The binder covers a patch of helices and loops on the N-terminal domain of the co-chaperone DjlA, where hydrophobic side chains lie alongside several acidic ones. It is a nanobody of 113 residues, numbered sequentially along the chain rather than by an antibody scheme. All structures and binding effects here are computed, and however plausible they look, none has been measured.

Target: MAFALLDQIRSIFDGDPGVRKVADDPVLSAELLMLFRMILADGTVSESEMIAFRRICKDAFGIPETSIDAVIEYLNEFGYETNGSQAIALFRDLDVGRRKQLAQHMAEIAKADSQLAETEVRLLRRTLDLLDISPVDVVKPEE

Starting nanobody: DVQLQASGGGSVQAGGSLRLSCVASQNLDSFRSLGWYRQVPGSQRERVALIIKDYKLYAGSVEGRFTISRDNAKNSIYLQMNNLKPEDSAVYYCRARGREEYWGQGTQVTVSS

Here is the predicted structure of the unmutated complex.
Amino acid sequence: MAFALLDQIRSIFDGDPGVRKVADDPVLSAELLMLFRMILADGTVSESEMIAFRRICKDAFGIPETSIDAVIEYLNEFGYETNGSQAIALFRDLDVGRRKQLAQHMAEIAKADSQLAETEVRLLRRTLDLLDISPVDVVKPEE
Amino acid sequence: DVQLQASGGGSVQAGGSLRLSCVASQNLDSFRSLGWYRQVPGSQRERVALIIKDYKLYAGSVEGRFTISRDNAKNSIYLQMNNLKPEDSAVYYCRARGREEYWGQGTQVTVSS
């Protein structure tokens, strides 16, 4: 673990309650990282996808609206140190309800701009396979 | 090895404008994020503006006054600074983040009251 990276985490962690909430919860960190990477995967960031991400942070995870920008910065800084396989590994050991929640949030982001990017659909399908989740549990497989 | 060359700093009266430039030695699309940070002596560097793909994020103290942008054809990142205030005085650093991070050498901005 890089010394400068650890110091940066501790600084943000002390100064923002939303970042502290995410950094203290490896499963939450992994979920937000996977959602954030999905938004970045297709080359452009859709405003509607970012709106959906912010709503998930607030409504599903109780992250204060005033903290969400700091959480985005945190994910941008530290999310690239953890690959998607490491994030998925944390979810494989969780109950099926928690794994379905991740898939549902991913589907919500993929649908947010009314155009379903092939890259996002592919990522969702792979996640369902790796987490052993049926497409019927994620509402609709066809978009 | 990636090199970033920052320029455009200077002295300006309060209310004035400056435009900072940062030229990268490689295509900007190879980076995950691009940004401008600033530092006064004795303080930590702070984020002024960040581009993640198309998404732009600003420090609250500069929102509405500063604009980050990029020109891929020139491998350049810009910071347009309007309505400058004395508290904006700092050394400004551009940053490119991919697998590793790269910093420009800094350019001084001084705003007189």
């Amino acid at each position: 673990m890089a010394f400068a990276l650890l110091d940066q985490i501790r600084s943000i962690f002390d100064g923002d309650p939303g970042v502290r909430k995410v950094a203290d919860d490896p499963v939450l960190s992994a979920e937000l990282l996977m959602l954030f990477r999905m938004i970045l995967a297709d080359g452009t960031v859709s405003e509607s996808e970012m709106i959906a991400f912010r709503r998930i942070c607030k409504d599903a995870f109780g992250i204060p609206e005033t903290s969400i920008d700091a959480v985005i910065e945190y994910l941008n800084e530290f999310g690239y140190e953890t690959n998607g396989s490491q994030a998925i590994a944390l979810f494989r050991d969780l109950d099926v309800g928690r794994r379905k929640q991740l898939a549902q949030h991913m589907a919500e982001i993929a649908k947010a701009d009314s155009q379903l990017a092939e890259t996002e659909v592919r990522l969702l399908r792979r996640t369902l396979d790796l987490l052993d989740i049926s497409p019927v549990d994620v509402v609709k497989p066809e978009e | 090895d990636v090199q970033l060359q920052a320029s455009g700093g200077g002295s300006v009266q309060a209310g004035g404008s400056l435009r900072l430039s940062c030229v990268a030695s490689q295509n900007l699309d190879s980076f995950r994020s691009l940004g401008w940070y600033r530092q006064v002596p004795g303080s930590q560097r702070e984020r002024v503006a960040l581009i993640i793909k198309d998404y732009k994020l600003y420090a609250g103290s500069v929102e509405g006054r500063f604009t980050i942008s990029r020109d891929n054809a020139k491998n350049s990142i810009y910071l347009q600074m309007n309505n400058l205030k004395p508290e904006d005085s700092a050394v400004y650093y551009c940053r490119a983040r991919g697998r590793e991070e790269y910093w420009g050498q800094g350019t001084q901005v001084t705003v007189s009251s």

At the start, the binder's CDR2 lies across the target's Phe36, Leu40, Gly43, Thr44, Val45 and Met50, and also reaches Asp69 and Asn76. CDR1 meets the target's Asn76 and Tyr80. The binder's Arg47, in the framework, and Arg95, in CDR3, form salt bridges with the target's Glu73 and Glu77, respectively. All replacements are in the binder, and each variant is built on and compared with the best design so far.

## Tyr55Leu + Arg97Asp

Tyr55Leu + Arg97Asp is likely a large setback for binding. In the starting design, Tyr55 in CDR2 rests against the target's Val45 and Met50, while Arg97 in CDR3 only grazes Glu77. The variant cannot be placed reliably on the target, so its contacts are unknown. Leucine gives up the aromatic ring and aspartate brings negative charge near a glutamate. Either could hurt, and neither is kept.

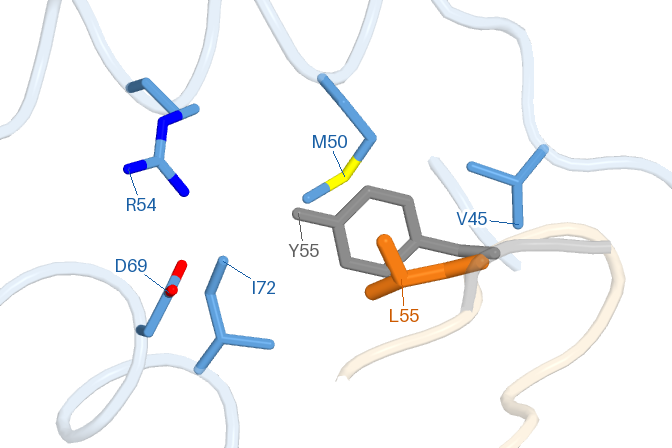
Tyr55Leu laid onto the earlier design's pose near Val45, Met50 and Arg54, with the old side chain gray, the new one orange and the target's residues blue. These views use one predicted model apiece and draw its polar contacts as dashes; the text follows the consensus of the predictions, so the two can differ.

## Asp54Tyr

The Asp54Tyr variant is predicted to leave this binder about as able to bind the target as before. Asp54 in CDR2 lies against the target's loop residue Thr44, which the tyrosine only brushes. Extra bulk and the loss of a charge seem to offer little by themselves. Asp54 stays.

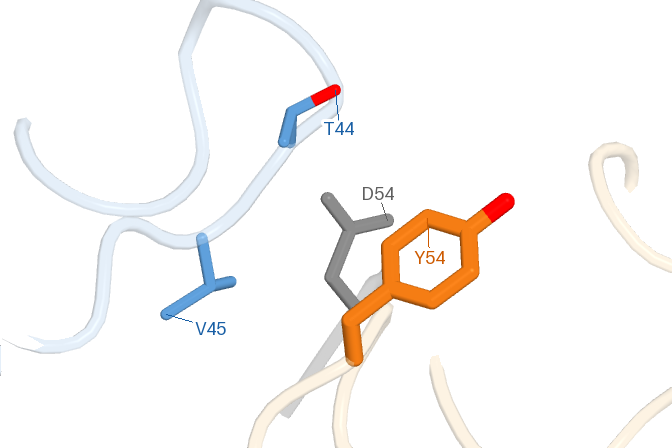
Asp54Tyr beside the target's Thr44 and Val45.

## Arg32Pro

What Arg32Pro does, in the prediction, is leave binding much as it was. Arg32 in CDR1 leans on the target's Tyr80 and proline does the same, while the binder's Arg97 now meets that ring too. The contact apparently needs some nonpolar surface more than it needs a charge. Arg32 is retained.

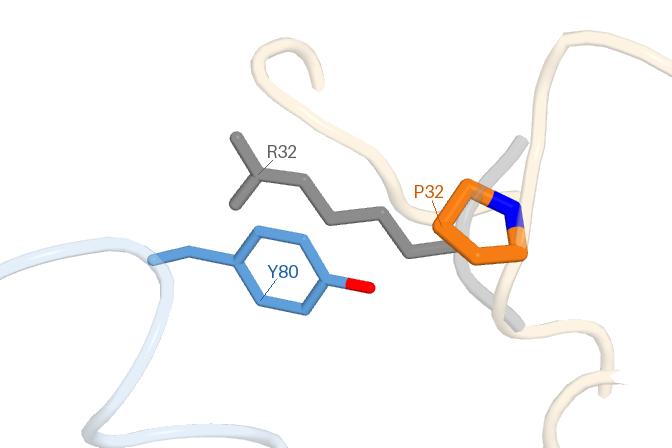
Arg32Pro with the target's Tyr80.

## Asp54Asn

Next is Asp54Asn, and the predicted call is that it enhances binding. Where aspartate sits against the target's Thr44, asparagine nestles against Val45 and hydrogen-bonds to its backbone. The binder's Leu57 also picks up the target's Ile72.

Asparagine is nearly the same size as aspartate, but its amide can donate a hydrogen bond. A short polar group that fits the loop's backbone would explain why it helps where tyrosine does not. Asn54 is carried forward.

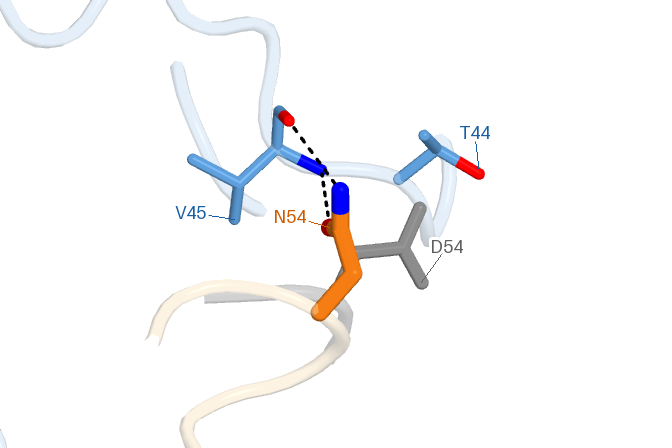
Asp54Asn with the target's Thr44 and Val45.

## Gly98Pro

Gly98Pro on the target: a probable large impairment. Gly98 in CDR3 makes only glancing contact with the target's Tyr80, and proline finds no lasting partner. Elsewhere, the binder's Tyr37 gains a hydrogen bond to Glu73 and its Arg97 settles against Glu77.

These contacts do not explain the loss. Glycine allows backbone angles that proline forbids, so the replacement may strain CDR3. Gly98 stays.

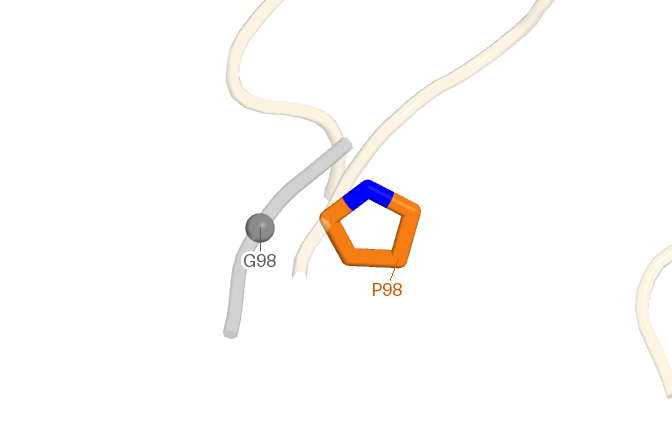
Gly98Pro, with no target residue close enough to be drawn.

## Tyr55Asp + Gly98Pro

Tyr55Asp + Gly98Pro is likely a major setback, with no dependable pose. In the best design so far, Tyr55 lies against the target's Val45 and Met50 and hydrogen-bonds to Arg54, while Gly98 skims Tyr80. A short, charged aspartate should suit the hydrophobic pair poorly. However, Gly98Pro alone already gives a large predicted loss, so the aspartate's share is unknown. Both are dropped.

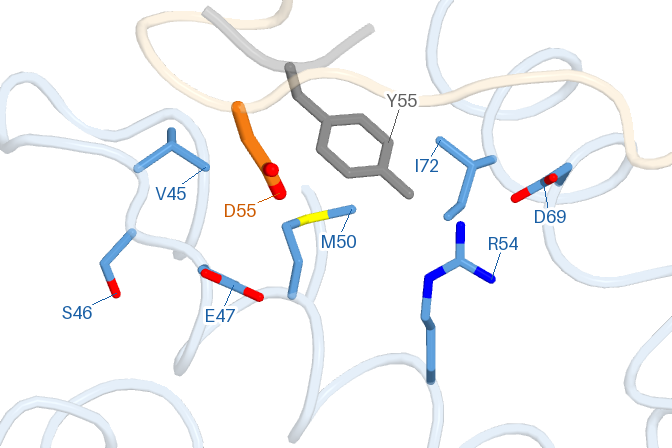
Tyr55Asp among target residues including Val45, Met50, Arg54 and Asp69.

## Lys53Arg + Leu57Ile

The Lys53Arg + Leu57Ile variant is expected to leave this binder better able to bind the target. Both positions are in CDR2. Lys53 touches the target's Gly43 and Val45; arginine keeps those contacts, extends to Leu40, and hydrogen-bonds to the backbone of Leu40 and Gly43. Ile57 meets Asp69 and Ile72, just as leucine does.

Arginine's guanidinium group is well suited to donating hydrogen bonds to neighbouring backbone carbonyls. That makes it a plausible source of the gain, but neither replacement is tried alone, so the credit belongs to the pair. Both are carried forward.

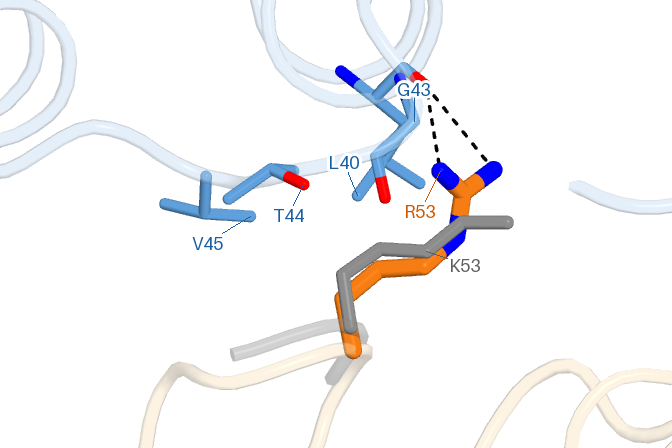
Lys53Arg with the target's Leu40, Gly43, Thr44 and Val45.

## Arg97Val + Arg99Lys

What Arg97Val + Arg99Lys does, as modelled, is leave binding roughly unchanged. In CDR3, Arg97 has a salt bridge and a backbone hydrogen bond with the target's Glu77, which valine trades for simple packing. Arg99 rests on the target's Tyr80, whereas lysine has no stable contact. The binder's Ser33 also loses its hydrogen bond to Asn76.

Since so much is given up with little effect, these interactions appear to contribute little overall, perhaps because water competes for the polar groups. Both arginines remain.

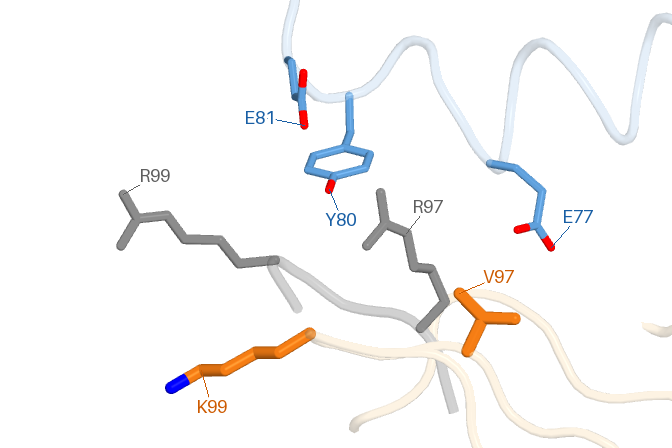
Arg97Val + Arg99Lys near the target's Glu77, Tyr80 and Glu81.

## Ser33Asn + Tyr55Arg

Here the variant is Ser33Asn + Tyr55Arg, and the predicted call is that it sharply reduces binding. Beforehand, Ser33 in CDR1 hydrogen-bonds to the target's Asn76, and Tyr55 fits against Val45, Met50 and Ile72 while hydrogen-bonding to Arg54. Afterwards there is no trustworthy pose. Asparagine may crowd the serine's site, or arginine may suit the hydrophobic cluster badly; this variant cannot separate the two. Neither is kept.

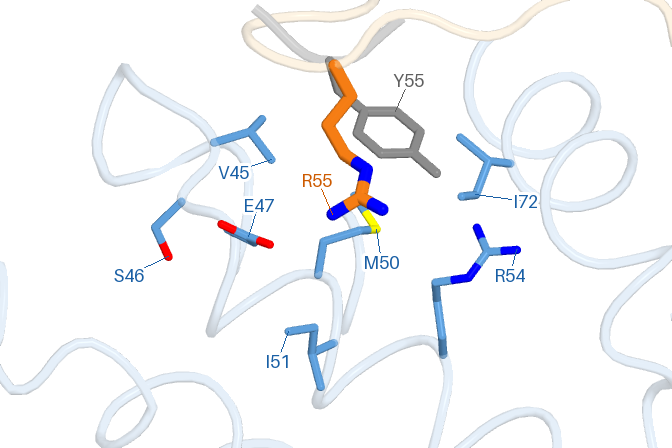
Tyr55Arg laid onto the earlier design's pose, near the target's Val45, Met50, Arg54 and Ile72.

## Asn54Thr + Ile57His

Asn54Thr + Ile57His on the target: a probable severe impairment, with the binder's placement left uncertain. The pair removes the asparagine that bonds to the backbone of the target's Val45 and the isoleucine that lies on Asp69 and Ile72. Threonine is shorter and branched, so it may miss that backbone, and histidine puts a polar ring where an aliphatic chain fits. Either or both could be responsible. Asn54 and Ile57 stay.

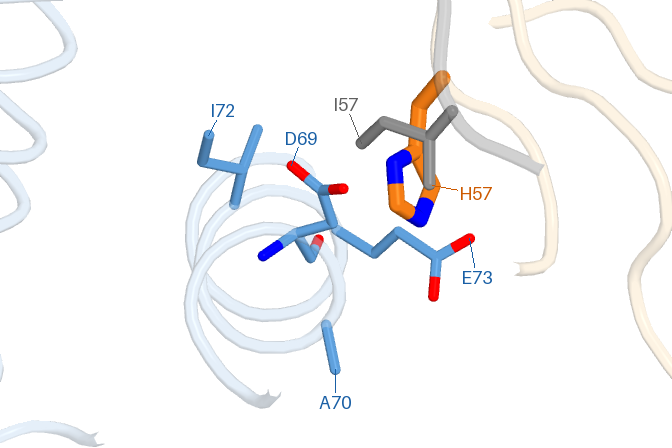
Ile57His near the target's Asp69, Ile72 and Glu73.

## Tyr55Arg

Tyr55Arg alone is likely a large setback. Tyrosine's packing on the target's Val45, Met50 and Ile72, and its hydrogen bond to Arg54, give way to a complex that cannot be modelled with confidence.

This replacement is therefore enough for a large predicted loss without Ser33Asn. Tyrosine probably suits the site because it offers both a broad ring for the hydrophobic cluster and a hydroxyl for the polar rim. Arginine lacks that combination and would put positive charge near the target's Arg54. Tyr55 stays.

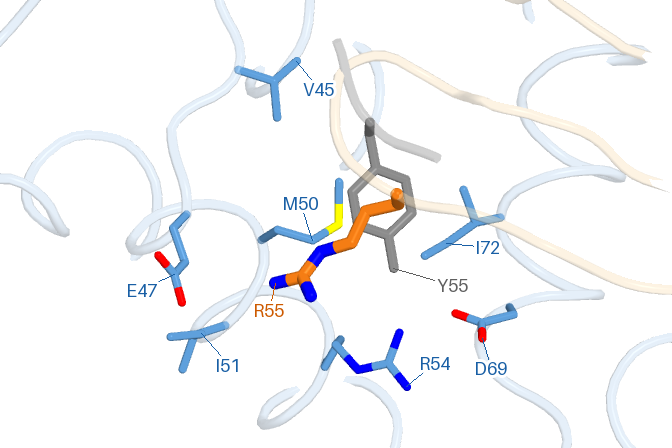
Tyr55Arg among target residues including Val45, Met50, Arg54 and Ile72.

## Leu50Asn

The Leu50Asn variant is predicted to leave this binder better able to bind the target. Leu50 in CDR2 presses against the target's Glu73, and asparagine hydrogen-bonds to it instead. The binder's Ile57 shifts from Ile72 to Glu73, and its Ser33 loses the hydrogen bond to Asn76.

A carboxylate covered by a hydrophobic side chain gives up water and gets no polar partner in return. The amide supplies one, which probably outweighs the lost contacts. Asn50 is carried forward.

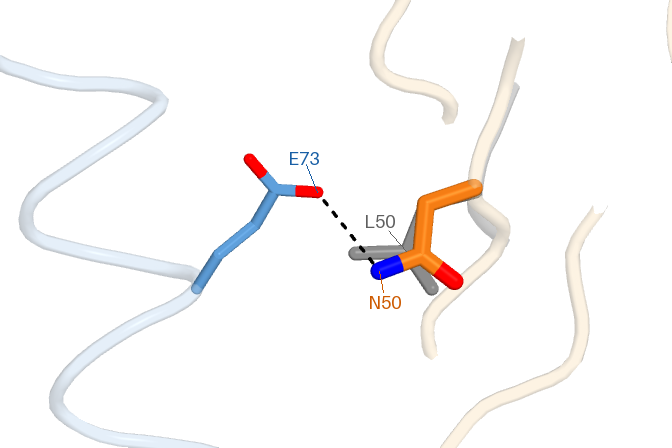
Leu50Asn with the target's Glu73.

## Ser33Asn + Tyr55Arg with Asn50 in place

What Ser33Asn + Tyr55Arg does on this background is greatly reduce predicted binding, again without a reliable pose. In the best design so far, Ser33 only brushes the target's Asn76 and Glu77. Tyr55 covers Val45, Met50 and Ile72 and now hydrogen-bonds to Asp69 as well as Arg54. The result agrees with Tyr55Arg alone and suggests that Asn50 cannot compensate, while the effect of Ser33Asn remains unknown. Both replacements are discarded.

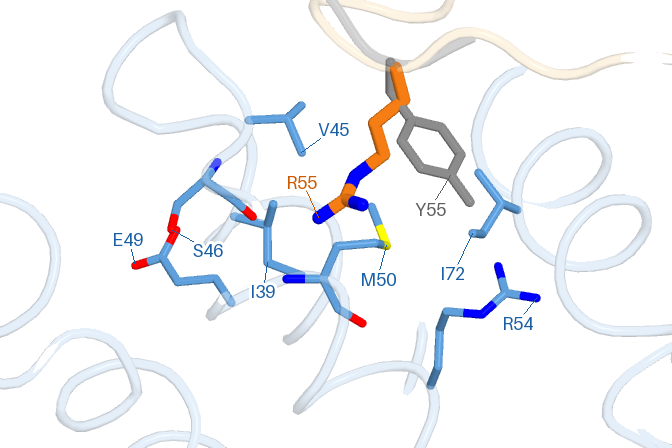
Tyr55Arg laid onto the earlier design's pose, with target residues including Ile39, Val45, Met50 and Arg54.

## Tyr55Val + Ile57Asn

For Tyr55Val + Ile57Asn, the predicted call is much weaker binding, and no convincing pose emerges. Valine is hydrophobic, but is probably too small to span the target's Val45, Met50 and Ile72, and it has no hydroxyl for Arg54 or Asp69. Asparagine removes the aliphatic surface that Ile57 lays against Asp69 and Glu73. The loss fits the other Tyr55 variants, though position 57 may share the blame. Neither is kept.

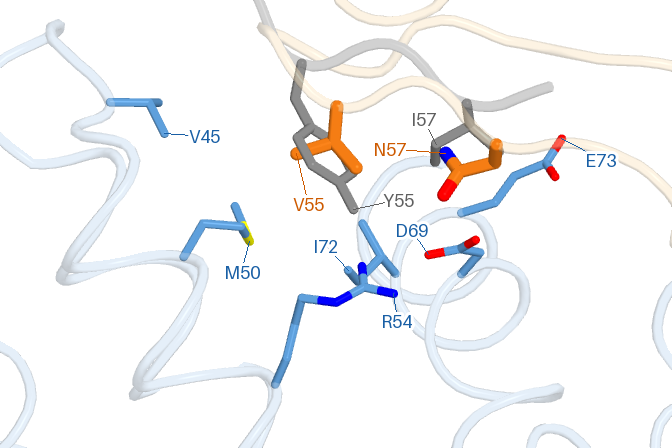
Tyr55Val + Ile57Asn near the target's Val45, Met50, Arg54, Asp69, Ile72 and Glu73.

## Arg97His

Arg97His on the target: a probable wash. Arg97 forms salt bridges with the target's Glu77 and Glu81 and a hydrogen bond to the Glu77 backbone. Histidine instead lies against Glu77 and hydrogen-bonds to it, while the binder's Arg32 gains a bond to the backbone of Asn76. As with valine, losing the positive charge here seems to cost little. Arg97 is retained.

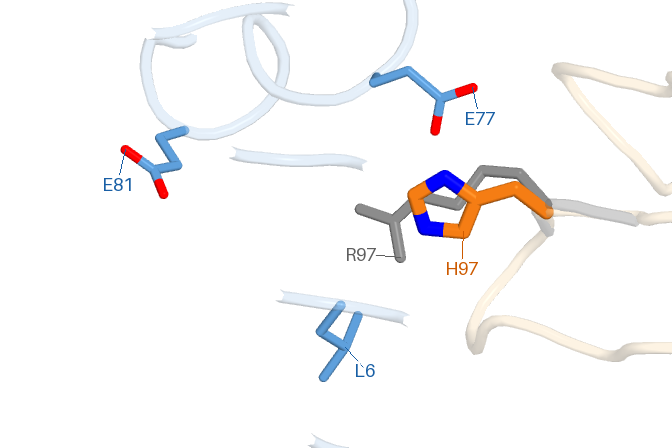
Arg97His near the target's Leu6, Glu77 and Glu81.

## The resulting design

The best design overall carries Leu50Asn + Lys53Arg + Asp54Asn + Leu57Ile, all in CDR2. It is predicted to bind far better than the starting nanobody, and its interface is modelled with confidence.

Final nanobody: DVQLQASGGGSVQAGGSLRLSCVASQNLDSFRSLGWYRQVPGSQRERVANIIRNYKIYAGSVEGRFTISRDNAKNSIYLQMNNLKPEDSAVYYCRARGREEYWGQGTQVTVSS

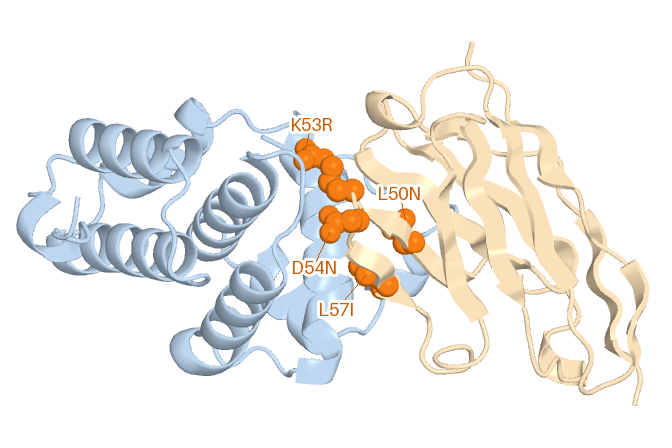
The whole final complex, with the target pale blue, the binder pale orange and the side chains that differ from the start as orange spheres.

## What this target wants

The predictions favor an interface carried by CDR2, with tyrosine at binder position 55. Its ring covers the target's Val45, Met50 and Ile72, with hydrogen bonds to Arg54 and Asp69 at the rim. Every variant that replaces it fares far worse, although only arginine is tried alone.

Around that tyrosine, the predictions favor well-placed hydrogen-bond donors: Asn54 for the backbone of the target's Val45, Asn50 for the Glu73 carboxylate, and Arg53 for the backbone of Leu40 and Gly43. The evidence for Arg53 is shared with Ile57. An aliphatic residue looks safest at 57, though histidine and asparagine appear there only alongside other replacements.

Binder positions 32, 97 and 99 seem more tolerant. The salt bridges from the binder's Arg47 and Arg95 to Glu73 and Glu77 are present in both the starting and final designs, but go untested, as do the final design's contacts with the target's Leu6, Gln8, Ile9 and Ile12. The predictions argue against giving up Tyr55, putting proline at 98, or covering the target's Glu73 with leucine where an amide can pair with it.